Side-chain choices in a minibinder against YqfC

The site on sporulation protein YqfC from Eubacterium posed a mixed chemical problem. Its strands offered greasy side chains beside backbone groups available for hydrogen bonding, with charged residues around them, and an 86-residue helical binder had to accommodate all three. All structures and outcomes here were model predictions, untested by experiment.

Target sequence: MKVNIDSVLRNLDLPSDVVEYFPKISIISNLRLLIENHKGIKLYTEKEIIVKCKKFNIEISGSELFIREITDEYIYIFGIVENIKYSMWE

Starting binder: MKHLKKRIARLAQQLNNVLKRLLDKGASDETINAVYASLNQLFSYFNRAQDVDDGDPNVTVDEGEVEAAMAAIRVKLAEFRRIAAQ

This is the structural model for those sequences.
């Protein structure tokens, strides 16, 4: 017997506008990251970028890391990405 | 704080564009580190503005202080652009 995951999620009664504000990470290979709905940037160096989100930080480690585009809504990162880590913040 | 955050992000993008030019030209570590320092300073103001918009009662933002810091950073940006053009 299969559990219908879509049915379970509908029963949680989550507002759709809350889901739209969740941070979204889009990844192409190990070369490009797009992070939407961020809450800021805690650190920017060529080897580490730390992006602040509502409940956690996204810690990106690698080499030749470079933010291609910075806006108040998204951050587009180029470079060689070696590790993406979610860390809880204070 | 939405307008302030947009203005901070725009200045950060300008610094980031000159950072690319300086890296491509092999500028000194001192110059490169100064650009990173300006970027991380802008990010600290952006983060505080975001905390205010998120309703943190313990965080305040003096917009005059931020504007003065941004003006100082624009002076540095002009210097970085001159170095990138040499």
């Amino acid at each position: 017997m299969k559990v219908n995951i879509d049915s379970v999620l509908r029963n949680l009664d989550l507002p759709s506008d809350v889901v739209e504000y969740f941070p979204k990470i889009s990844i192409i290979s190990n070369l490009r990251l797009l992070i939407e709905n961020h809450k800021g940037i805690k650190l920017y160096t060529e080897k580490e970028i730390i992006v602040k989100c509502k409940k956690f930080n996204i810690e990106i480690s690698g080499s030749e890391l470079f933010i291609r585009e910075i806006t108040d809504e998204y951050i587009y990162i180029f470079g060689i990405v070696e590790n993406i880590k979610y860390s809880m913040w204070e | 704080m939405k307008h302030l955050k947009k203005r901070i992000a725009r200045l950060a993008q300008q610094l980031n564009n000159v950072l690319k030019r300086l890296l491509d030209k092999g500028a000194s570590d001192e110059t490169i580190n100064a650009v990173y320092a300006s970027l991380n300073q802008l990010f600290s103001y952006f983060n505080r503005a975001q905390d205010v918009d998120d309703g943190d009662p313990n965080v305040t933002v003096d917009e005059g202080e931020v504007e003065a810091a941004m003006a100082a950073i624009r002076v540095k940006l002009a210097e970085f652009r001159r170095i990138a053009a040499q």

The starting binder met the site with its first two helices. Each mutant was compared with the reference, meaning the best design up to that point.

Predicted affinity after Asn16 to Leu and Lys20 to Glu was greatly reduced. In the first helix, Asn16 had hydrogen-bonded to target Tyr44 and the Ile67 backbone, while Lys20 lay against target Phe66. The mutant could not be placed reliably, and neither edit could be blamed individually.

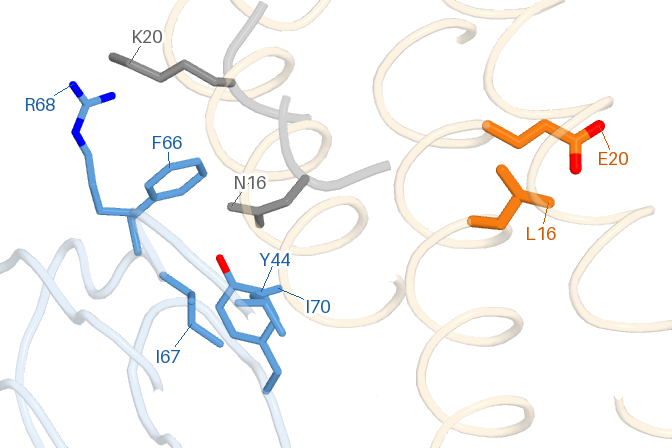
Asn16 to Leu and Lys20 to Glu overlaid on the reference pose near target Tyr44, Phe66 and Ile67, with old side chains gray, new ones orange and target residues blue. Each close-up shows one of several predicted models, with close polar atoms joined by dashes; only those that persist from model to model count as bonds in the text.

Once Ser44 to Gly and Phe46 to Tyr were introduced in the second helix, the modelled interaction weakened. Binder position 44 had no steady contact either way. Tyr46 still touched target His38 and Gly40 but no longer Asp72, whose salt bridge with binder Lys6 also disappeared. Either the added hydroxyl or a helix loosened by glycine could have been responsible.

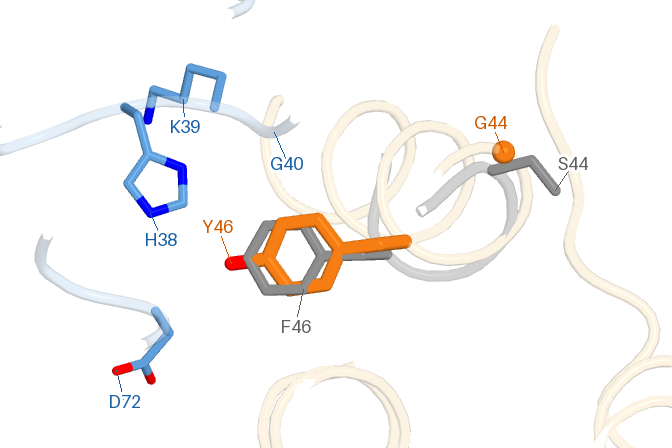
Phe46 to Tyr and Ser44 to Gly, with target His38, Gly40 and Asp72.

Asn16 to Ile was examined with Phe43 to Leu, and predicted binding was sharply diminished. Ile16 traded hydrogen bonds for packing against target Phe66, Ile67 and Ile70. In the second helix, Leu43 kept target Ile41 and Tyr44 but fell short of Ile70, which the ring had reached. That loss was a plausible cause, though not an isolated one.

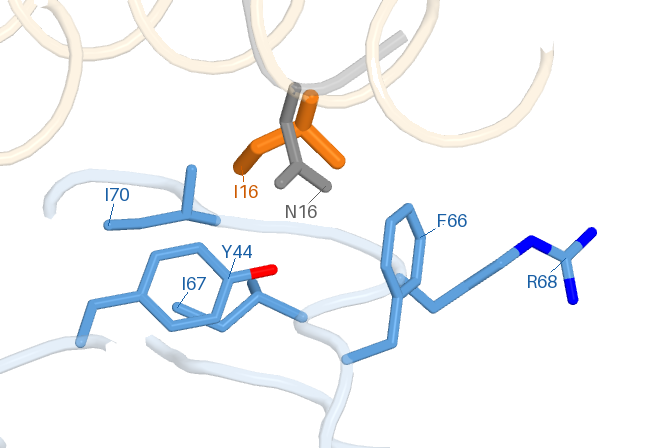
Asn16 to Ile, with target Tyr44, Phe66, Ile67 and Ile70.

Binding was evaluated for Asn16 to Val alone, which helped greatly in the prediction. Valine gave up the amide's hydrogen bonds and rested against target Phe66, Ile67 and Arg68, while binder Phe43 gained contact with Ile67. Nonpolar packing here was apparently worth more than those bonds, perhaps because burying an amide means stripping away its water. This mutant became the reference.

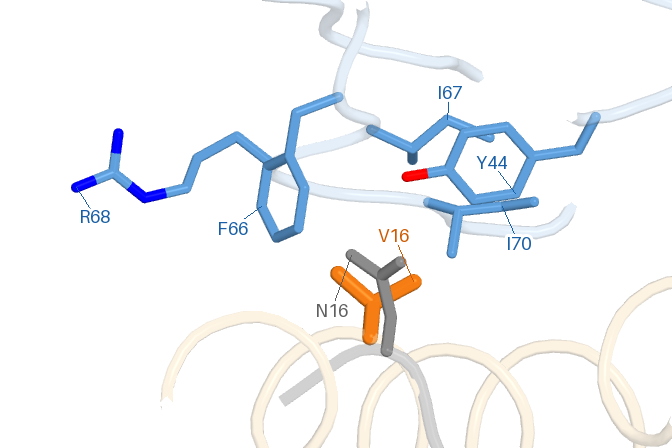
Asn16 to Val, with target Phe66, Ile67 and Arg68.

For Ala9 to Gln with Phe43 to Tyr, the computed consequence was a large loss, with no dependable pose. Ala9, in the first helix, had touched target Thr71, and Phe43 had sat among target Ile41, Tyr44, Ile67 and Ile70. A hydroxyl may have been unwelcome in that greasy setting, but the glutamine could also have contributed.

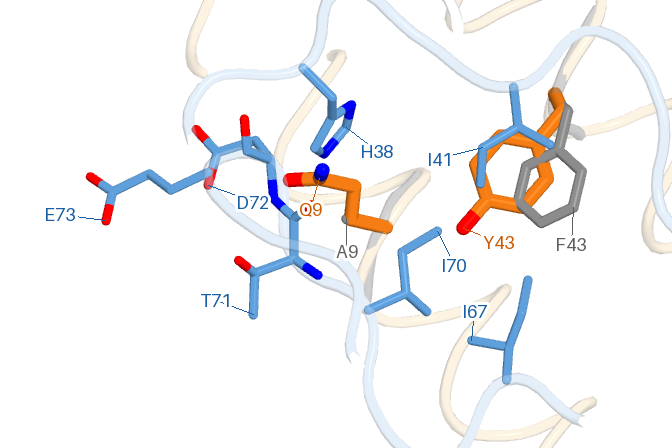
Phe43 to Tyr and Ala9 to Gln on the reference pose, with target Ile41, Ile67, Ile70 and Thr71.

Expected affinity after Ala9 to Leu and Lys20 to Glu fell steeply. The original residues had touched target Thr71 and Phe66 respectively, and the new complex was too uncertain to interpret. Glu20 had now appeared in two such mutants, making it a suspect.

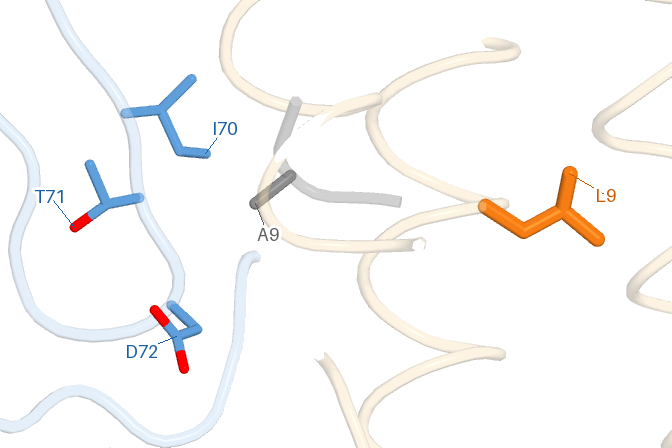
Ala9 to Leu on the reference pose, with target Ile70, Thr71 and Asp72.

With Leu19 to Glu and Asn47 to Phe in place, the predicted interaction weakened greatly, and no clear binding arrangement emerged. Leu19, in the first helix, had packed against target Tyr44 and Phe66. Asn47, in the second, had hydrogen-bonded to the target Ile41 backbone, which a phenyl ring cannot do.

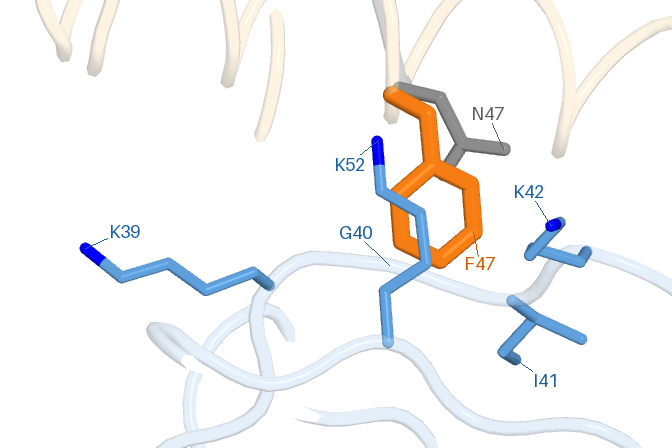
Asn47 to Phe on the reference pose, with target Gly40, Ile41 and Lys52.

Leu19 to Glu was then examined by itself, and modelled binding was strongly diminished. Glutamate kept touching target Tyr44 and even hydrogen-bonded to it, but lost Phe66, as did binder Val16 and Leu23. The new bond seemingly could not pay for a charge within a hydrophobic cluster. This edit sufficed for a large loss, leaving the effect of Phe47 unknown.

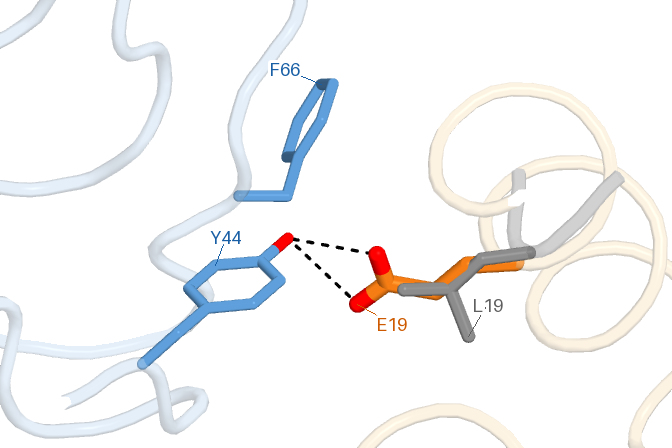
Leu19 to Glu, with target Tyr44 and Phe66.

Binding was computed for Phe43 to Met, which hurt considerably. Methionine held on to target Ile41 and Ile70 but not Tyr44 or Ile67. Binder Asn47 found new hydrogen bonds, yet Asn40 lost its bond to the target Tyr44 backbone. Greasiness alone appeared insufficient, probably because a flexible chain could not fill the space of a broad ring.

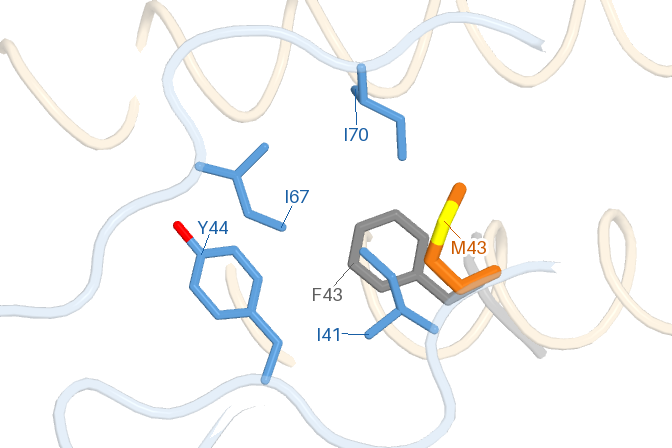
Phe43 to Met, with target Ile41, Tyr44, Ile67 and Ile70.

Lys20 to Val brought a predicted loss. Both side chains touched target Phe66, so the contacts did not explain the result. Lysine's length, charge or greater helix propensity might have mattered.

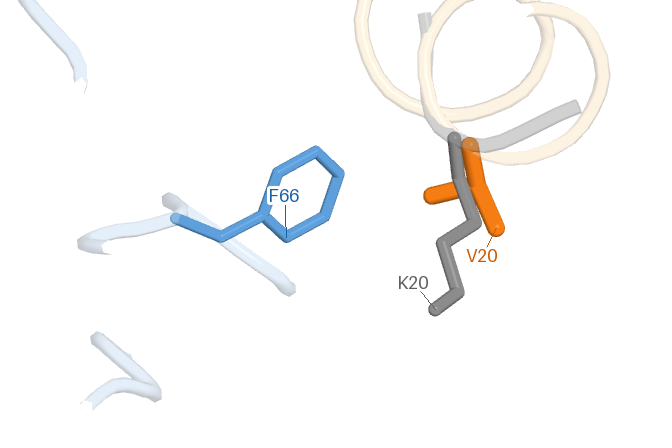
Lys20 to Val, with target Phe66.

Predicted affinity after Tyr36 to Asn was much lower, and the binder had no trustworthy placement. This second-helix tyrosine had covered target Tyr44 and Thr45, a surface that a short, polar amide presumably could not span.

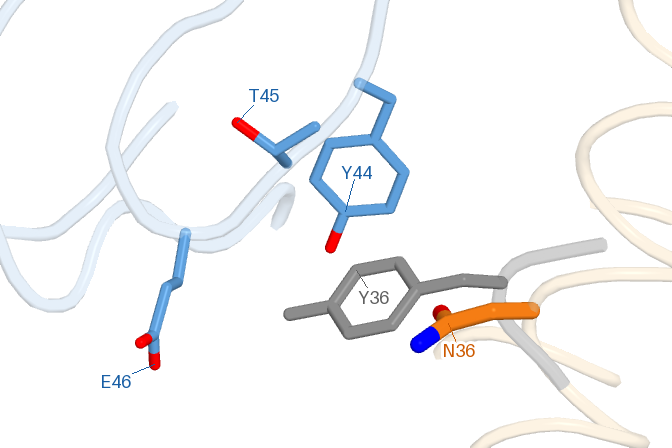
Tyr36 to Asn, with target Tyr44, Thr45 and Glu46.

Once Gln13 to Trp and Lys20 to Met were made, the computed interaction weakened severely, leaving the pose unresolved. Gln13, in the first helix, had hydrogen-bonded to the backbone of target Arg68 and Ile70. A bulky indole was unlikely to reproduce that pairing, although changing the residue beside target Phe66 may also have cost something.

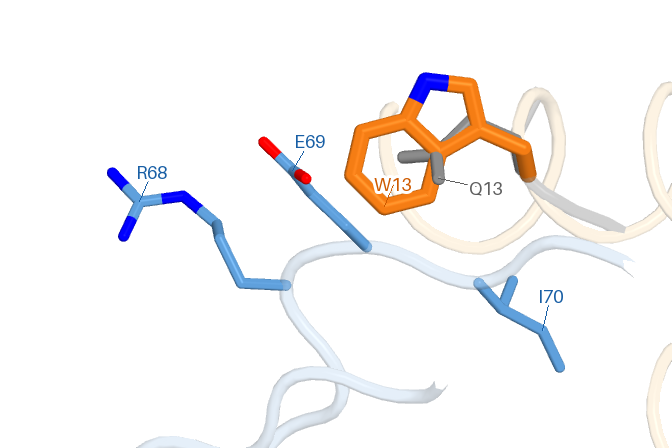
Gln13 to Trp on the reference pose, with target Arg68, Glu69 and Ile70.

Gln13 to Ile was examined alongside Phe46 to Leu, and expected binding was greatly diminished. Isoleucine could not supply glutamine's hydrogen bonds, and leucine removed the ring that had met target His38, Gly40 and Asp72. The predicted complex was unreliable, and the two effects could not be separated.

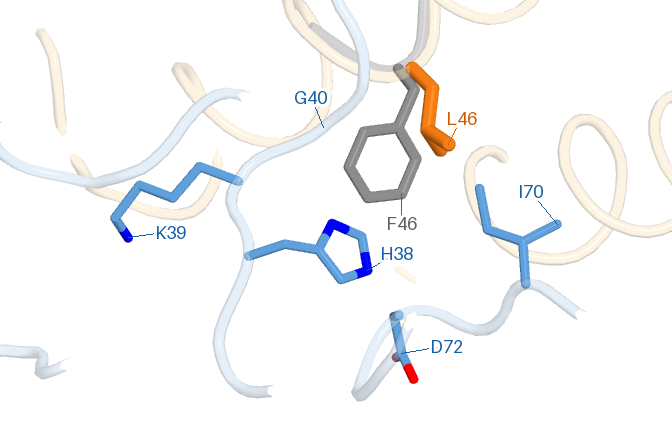
Phe46 to Leu, with target His38, Gly40 and Asp72.

Binding was evaluated for Ala9 to Leu with Val16 to Leu, which together were predicted to help. Leu9 extended beyond target Thr71 to Ile70 and Asp72. Leu16 kept target Ile67 and exchanged Phe66 and Arg68 for Tyr44. The longer side chains probably filled the interface better, though neither could take sole credit. Both leucines had earlier fared badly when paired with Glu20, which deepened suspicion of that glutamate. This mutant became the reference, carrying both edits forward.

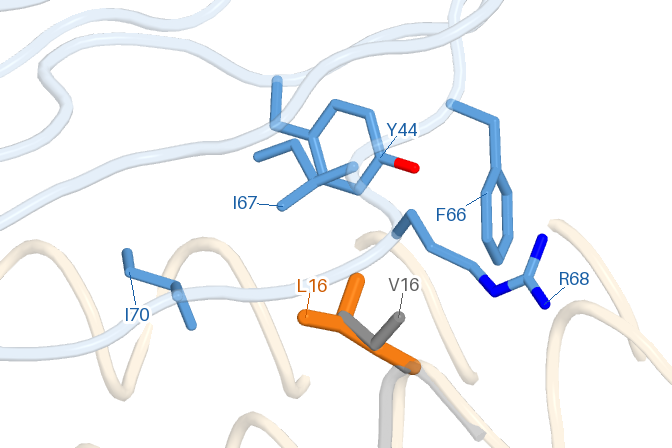
Val16 to Leu, with target Tyr44, Phe66, Ile67 and Arg68.

The modelled consequence of Phe43 to Arg was a large loss, without a credible pose. The ring had nestled among target Ile41, Tyr44, Ile67 and Ile70, where a buried positive charge would likely find little compensation.

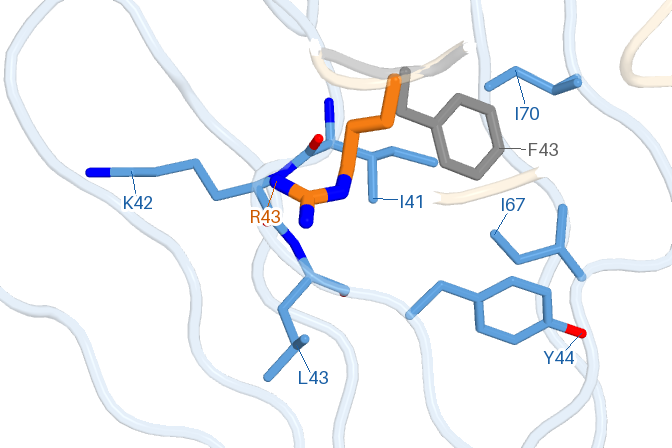
Phe43 to Arg on the reference pose, with target Ile41, Tyr44, Ile67 and Ile70.

Computed affinity after Gln13 to Leu was reduced. Leucine touched target Ile70 but gave up the backbone hydrogen bonds to Arg68 and Ile70, and binder Lys6 lost its salt bridge with target Asp72. Unlike position 16, this position seemed to need its amide, in keeping with the tryptophan and isoleucine mutants.

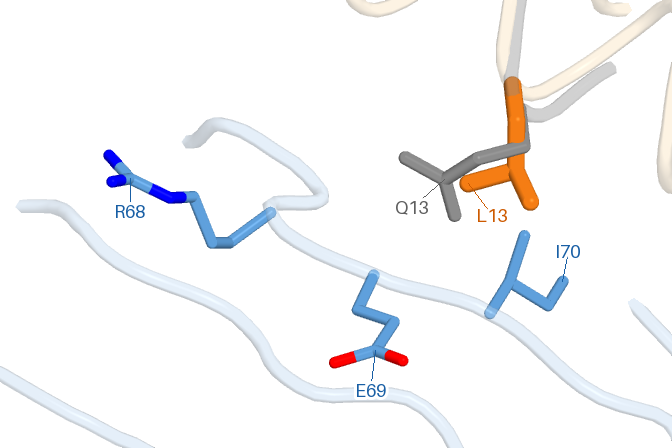
Gln13 to Leu, with target Arg68, Glu69 and Ile70.

The best design therefore differed from the start by Ala9 to Leu and Asn16 to Leu, the latter reached through valine. Its predicted binding was far better than the starting binder's, and its interface was modelled with confidence.

Final binder: MKHLKKRILRLAQQLLNVLKRLLDKGASDETINAVYASLNQLFSYFNRAQDVDDGDPNVTVDEGEVEAAMAAIRVKLAEFRRIAAQ

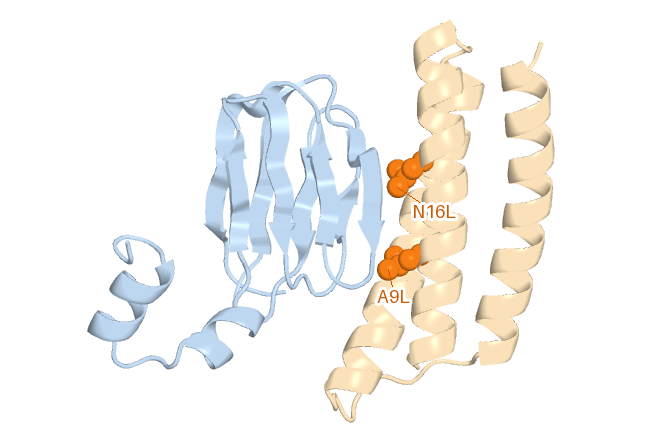
The whole final complex, with the target pale blue, the binder pale orange and the side chains that differ from the start as orange spheres.

Overall, the predictions favored a hydrophobic core over target Ile41, Tyr44, Phe66, Ile67 and Ile70. On the binder, that meant phenylalanine at 43, leucine at 19, tyrosine at 36 and an aliphatic residue at 16, best as leucine paired with Leu9. They also favored Gln13, hydrogen-bonded to the target backbone, and Lys20 beside target Phe66. Binder Phe46, the backbone bonds from Asn40 and Asn47, and the salt bridges from Lys6, Asp51 and Asp54 were retained, though none was probed alone. The predictions argued against charge at 19 or 43, a flexible substitute for the ring at 43, a small polar residue at 36, a nonpolar one at 13, valine at 20 and, less certainly, glutamate there.